Fitting a nanobody to urease subunit beta

How do you get a grip on a patch of protein made of beta strands and the loops beside them? Exposed strands can offer backbone groups for hydrogen bonding, but only to a partner that arrives with matching geometry. On our target, urease subunit beta from Nocardia, those strands also carry greasy valines close to polar and charged side chains, so a binder has to suit several kinds of chemistry at once.

Here is the target: MIPGEYRLSDEPLPGGDRGAHVSVVMVNTGDRPIQVGSHLHLPEANAALEFDRAATEGCHLDIPAGTSIRFEPGVSRTVACARFGGRR

And here is the starting nanobody: QVQLVESGGGLVQAGGSLRLSCAASGFIFSDYNSGWYRQAPGKEREFVAAIILIIDKAYYADSVKGRFTISRDNAKNTVYLQMNSLKPEDTAVYYCAVISLSAVSPDDPNSYWGQGTQVTVSS

Here is the predicted structure of the unmutated complex.
Amino acid sequence: MIPGEYRLSDEPLPGGDRGAHVSVVMVNTGDRPIQVGSHLHLPEANAALEFDRAATEGCHLDIPAGTSIRFEPGVSRTVACARFGGRR
Amino acid sequence: QVQLVESGGGLVQAGGSLRLSCAASGFIFSDYNSGWYRQAPGKEREFVAAIILIIDKAYYADSVKGRFTISRDNAKNTVYLQMNSLKPEDTAVYYCAVISLSAVSPDDPNSYWGQGTQVTVSS
């Protein structure tokens, strides 16, 4: 799984490496949990989820396909993001 | 021993202002995410504002954006909530919280809460 820790990949190339890897902090500013699935285009995420949306253009969460991350109200999570196509 | 002590609550007329303070002992605010939550009678606790340590950025619930400002004074080891343009619906007990960087819930065991301070906004 993608770890919740800050592990930086310093190699940019395709394959299992997350060469277009972006880490962003997301904060649920709403009053209900928000679930974000592995294939959601991140700029389209629920508006109550606050993060640098421009930095996530063309990206999805870098988590196993078919899984998701749950964001509780008021909690921040640092998440890894990968570009669609992962290989750019 | 970690302690959070809120102050600055009280009764205020609608349209008025209050400044809440949260003084910490036993830890340093600059090493944690910190925030304010509130709970009105019969309602669930709701998020108000937070400072996220790693990016040093403040976030707010939609209902308070533009009216409330969270800030921190590291020299005084204190977090503040400036509340302007108060409305009756802001009436609640306000809680200061220190939220673990790894928390997936505000109720995480490594998170700490103050005792709360009452804010009452009359119309």

Numbering runs sequentially along each chain and follows no antibody scheme. Every structure and binding effect we discuss is computed, and none has been measured in a laboratory. Each variant is made from the best design so far, which we call the working design. At the outset, the nanobody cannot be placed on the target with any confidence.

We begin in CDR3, the nanobody's third binding loop, by swapping serine 105 to glycine. Compared with the working design, the prediction comes out worse. Glycine makes a loop more flexible, but neither version has a dependable placement, so contacts cannot tell us whether that matters.

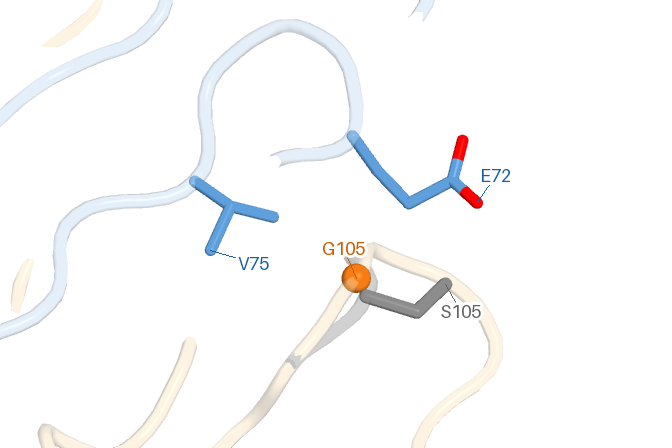
Serine 105 to glycine, with the old side chain in gray, the new residue in orange, and target residues Glu72 and Val75 in blue. The close-ups each come from a single predicted structure, whose polar contacts are dashed; some don't hold up in repeat predictions, and the text doesn't count them.

At the same position, we take serine 105 to methionine, a long, nonpolar side chain. The resulting complex is likely looser than with the working design. Its arrangement is uncertain too, which leaves the cause open.

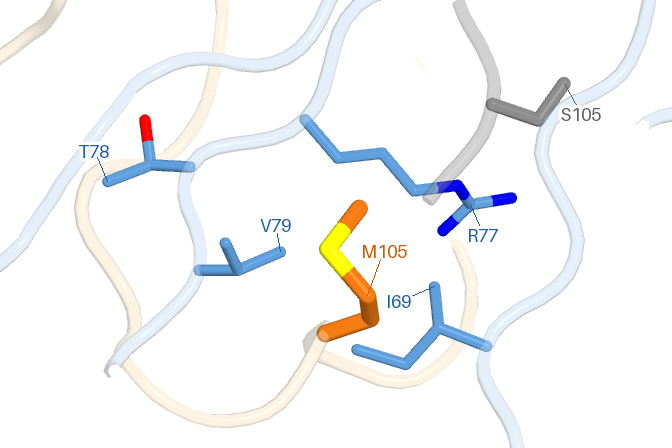
Serine 105 to methionine, with the old binder overlaid on the new pose near target Ile69, Arg77, Thr78 and Val79.

Nearby in CDR3, we swap alanine 103 to tryptophan, replacing a methyl group with a large aromatic side chain. Against the target, this variant is predicted to perform worse than the working design. Again there is no reliable interface to explain why.

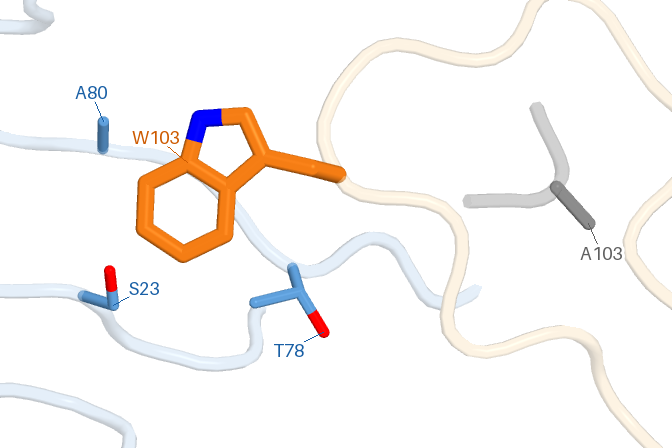
Alanine 103 to tryptophan, with the old binder overlaid on the new pose near target Ser23, Thr78 and Ala80.

Now we pair tyrosine 59 to isoleucine, in CDR2, with serine 105 to isoleucine. The computed result is worse than for the working design. The placement stays unresolved and we cannot separate the two effects, so we continue with the starting sequence.

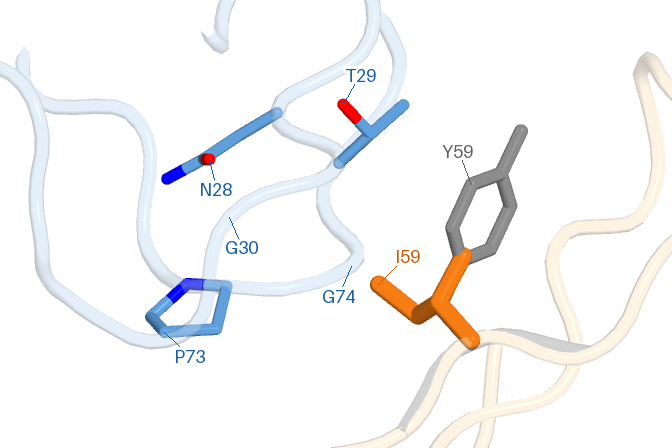
Tyrosine 59 to isoleucine, with the old binder overlaid on the new pose near target Asn28, Thr29, Gly30, Pro73 and Gly74.

The next variant makes two swaps in CDR2, leucine 53 to glutamate and isoleucine 55 to methionine. This complex is likely tighter than with the working design, and we carry both forward. Now we have an interface we can read. The binder's Met55 rests against target Val25, while Glu53 makes no lasting contact. Flexible methionine may fit the valine better, and glutamate may suit a position facing water, but neither swap can claim the credit alone.

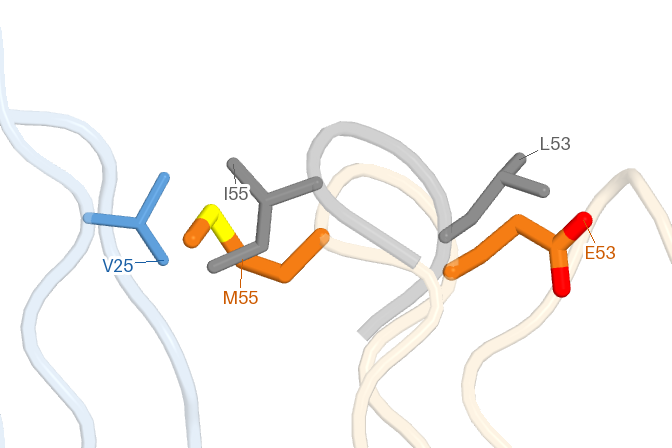
Leucine 53 to glutamate and isoleucine 55 to methionine, shown with target Val25.

From here we swap tyrosine 59 to glutamate and proline 106 to alanine. The tyrosine lies against target Val27, Thr29 and Glu50, and the proline, in CDR3, against target Glu72 and Val75. Relative to the working design, the prediction is far worse, and the binder loses its defined placement. Putting an acid beside Glu50 could be costly, as could losing either ring.

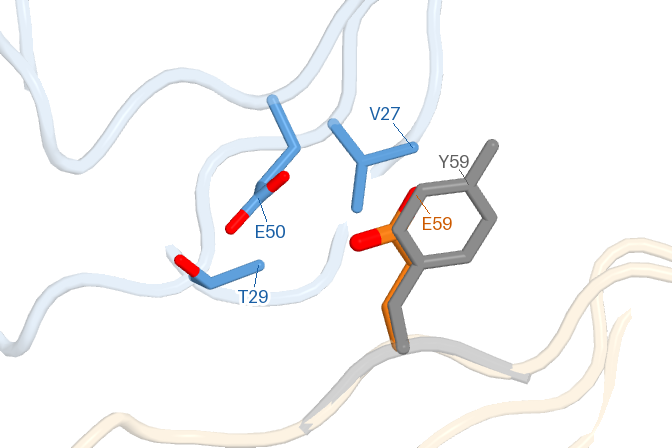
Tyrosine 59 to glutamate, overlaid on the earlier pose beside target Val27, Thr29 and Glu50.

Consider a single swap, tyrosine 59 to asparagine, which offers those same target neighbors a small, neutral amide. This variant is expected to perform far worse than the working design, and no clear docking remains. With no charge added, the likely lesson is that this patch needs the broad packing surface of the tyrosine ring.

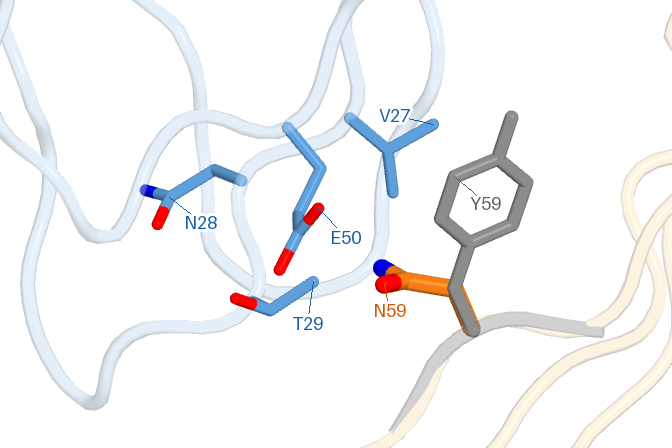
Tyrosine 59 to asparagine, overlaid on the earlier pose beside target Val27, Asn28, Thr29 and Glu50.

Back in CDR3, we swap leucine 101 to proline and serine 102 to aspartate. Neither old residue touches the target consistently. The modelled complex is tighter than with the working design, so both swaps stay. Yet Pro101 only grazes target Ser76, and Asp102 finds no steady partner, so the contacts do not explain the gain. Perhaps the pair favors a useful loop shape.

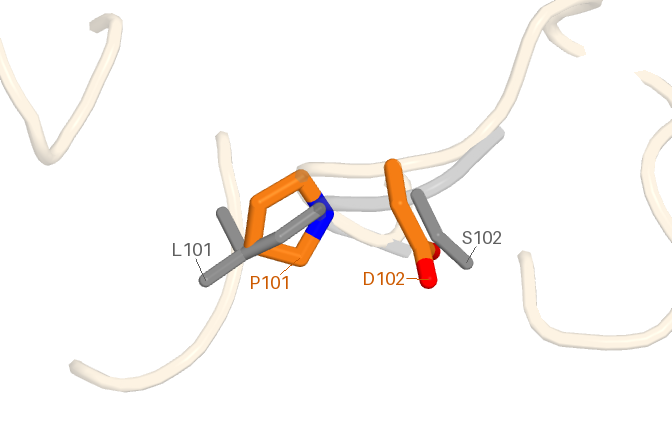
Leucine 101 to proline and serine 102 to aspartate, with no target residue near enough to draw.

Next comes proline 106 to arginine, where the proline ring sits against target Glu72 and Val75. Set beside the working design, the computed outcome is far worse, with no trustworthy placement. You might expect arginine to pair with that glutamate, but proline's compact shape and restrained backbone seem to matter more.

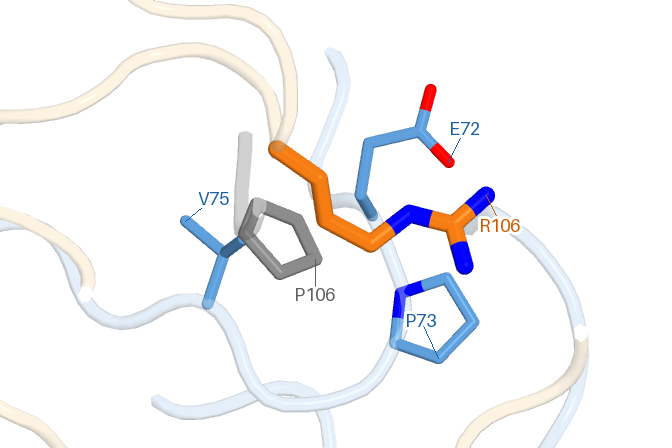
Proline 106 to arginine, shown with target Glu72, Pro73 and Val75.

In the same loop, we swap valine 104 to glutamate. The valine leans on target Arg77. This variant is predicted to perform better than the working design, and we keep it. Glu104 lies against target Arg70 instead, and its backbone hydrogen bonds to the backbone of target Glu72, although this leaves the two acids close together.

The effect spreads along the binder's loop. Asp102 now makes a backbone-to-backbone hydrogen bond with target Ser76 and also bonds to the backbone of target Thr78. Ser105 gains a hydrogen bond to target Glu72, while Pro106 lets go of target Val75. Plausibly, attraction to Arg70 helps align CDR3 along the target strand, and the new hydrogen bonds outweigh the repulsion and the lost packing.

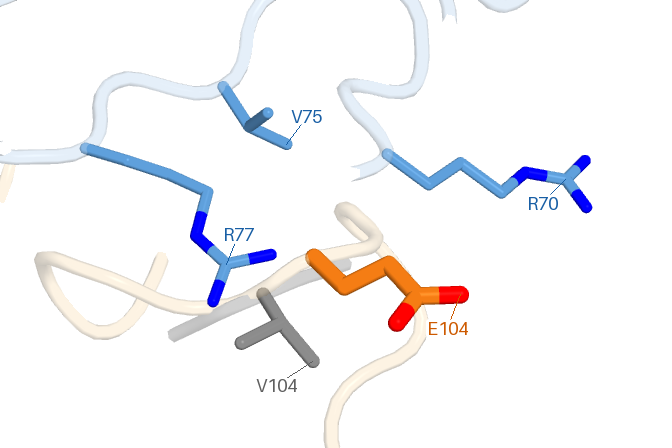
Valine 104 to glutamate, shown with target Arg70, Val75 and Arg77.

Over in CDR2, we take isoleucine 52 to methionine. The isoleucine nestles against target Val27 and Ser76. The complex is likely far looser than with the working design, and its geometry becomes uncertain. Both side chains are hydrophobic, so shape is the probable issue, since methionine is longer and unbranched.

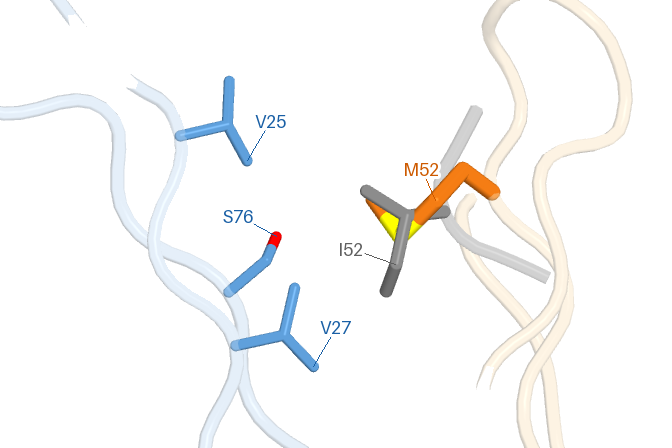
Isoleucine 52 to methionine, overlaid on the earlier pose beside target Val25, Val27 and Ser76.

Now we combine alanine 50 to aspartate, in CDR2, with serine 105 to leucine. The alanine just brushes target Gly74, and the serine touches and hydrogen bonds to target Glu72. This variant is expected to perform far worse than the working design, and it cannot be placed reliably. Leucine's side chain cannot hydrogen bond, and aspartate may bury an unpaired charge. Either or both could be responsible.

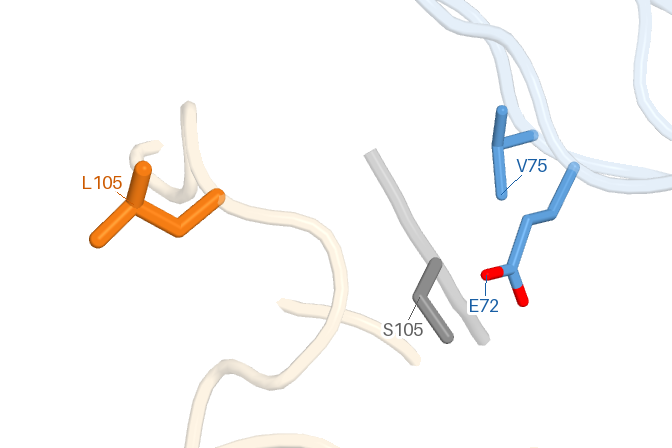
Serine 105 to leucine, overlaid on the earlier pose beside target Glu72 and Val75.

Another pair, alanine 50 to leucine and isoleucine 52 to alanine, adds bulk beside target Gly74 and removes it over target Val27 and Ser76. Compared with the working design, the prediction is far worse, again without a settled interface. Leucine may crowd the surface and alanine may leave a gap, but this variant cannot distinguish the two.

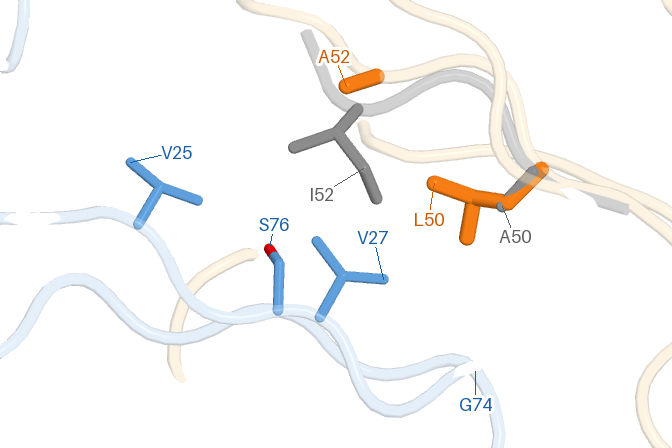
Alanine 50 to leucine and isoleucine 52 to alanine, overlaid on the earlier pose beside target Val25, Val27, Gly74 and Ser76.

At that same contact with target Val27 and Ser76, we swap isoleucine 52 to valine. The complex is likely tighter than with the working design, and valine is carried forward. It touches the same target residues, so the contacts alone do not explain the difference. Valine keeps the branch next to the backbone with one carbon fewer, which may let it seat more comfortably.

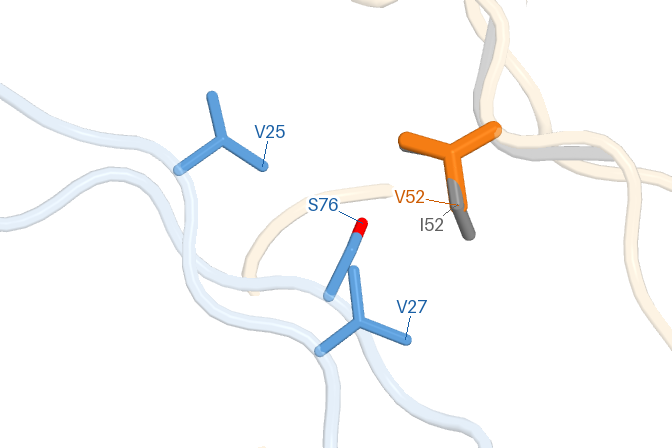
Isoleucine 52 to valine, shown with target Val25, Val27 and Ser76.

Staying in CDR2, we swap isoleucine 54 to aspartate and tyrosine 59 to arginine. The isoleucine covers target Val25, and the tyrosine still spans target Val27, Thr29 and Glu50. This variant is predicted to perform far worse than the working design, and its placement falls into doubt. Both swaps bring charge to nonpolar contacts, which together probably costs more than any attraction to Glu50 repays.

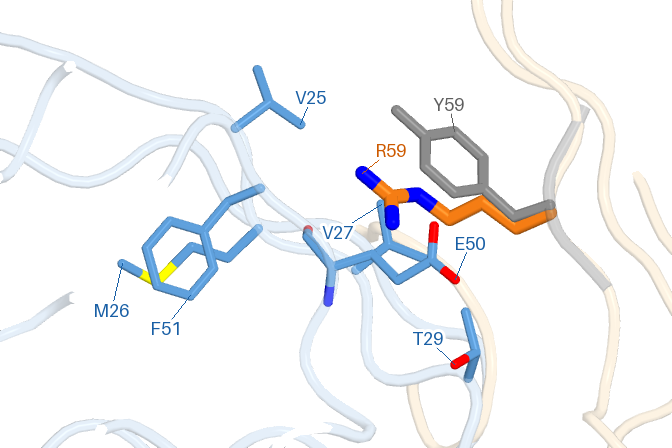
Tyrosine 59 to arginine, overlaid on the earlier pose near target residues including Val25, Val27, Thr29 and Glu50.

In CDR1, we take asparagine 33 to tyrosine. The asparagine hydrogen bonds to target Ser76. Against the working design, the computed result is far worse, with no dependable docking. The large ring probably cannot fit where the small amide makes its bond.

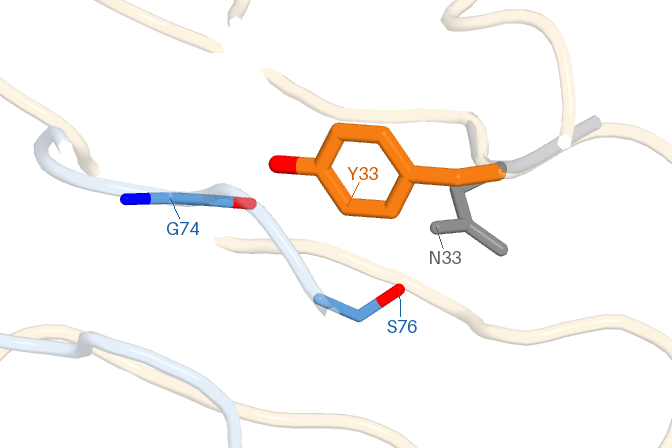
Asparagine 33 to tyrosine, overlaid on the earlier pose beside target Gly74 and Ser76.

The best design overall therefore carries Val52, Glu53, Met55, Pro101, Asp102 and Glu104. It is predicted to bind far better than the starting nanobody, and its interface is modelled with confidence.

Here is its sequence: QVQLVESGGGLVQAGGSLRLSCAASGFIFSDYNSGWYRQAPGKEREFVAAIVEIMDKAYYADSVKGRFTISRDNAKNTVYLQMNSLKPEDTAVYYCAVISPDAESPDDPNSYWGQGTQVTVSS

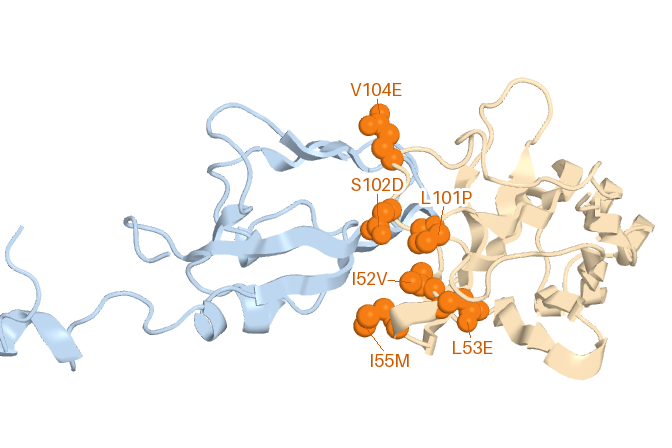
The whole final complex, with the target in pale blue, the binder in pale orange, and side chains that differ from the start as orange spheres.

So what does this target want? Over its Val25 and Val27, the predictions favor closely fitted nonpolar groups from CDR2: Ile54 and Met55, a short, branched valine at 52, and the aromatic ring of Tyr59. They also favor the binder's small, polar Asn33 opposite target Ser76. The modelled framework adds support that no swap tests. Its Phe47 rests on target Thr29, Pro73 and Gly74, its Tyr37 hydrogen bonds to the Pro73 backbone, and its Lys65 forms a salt bridge with target Glu50.

In CDR3, the predictions favor backbone pairing from positions 102 and 104, with an acid at 104 that forms a salt bridge to target Arg70 in the final model. Ser105 and a compact Pro106 meet target Glu72, though the binder's Glu104 and Asp107 both sit near that like charge. What the predictions discourage is extra length or bulk at 33, 52 and 106, loss of the ring at 59 and, less certainly because the swaps come in pairs, a larger residue at 50 or a charge at 54.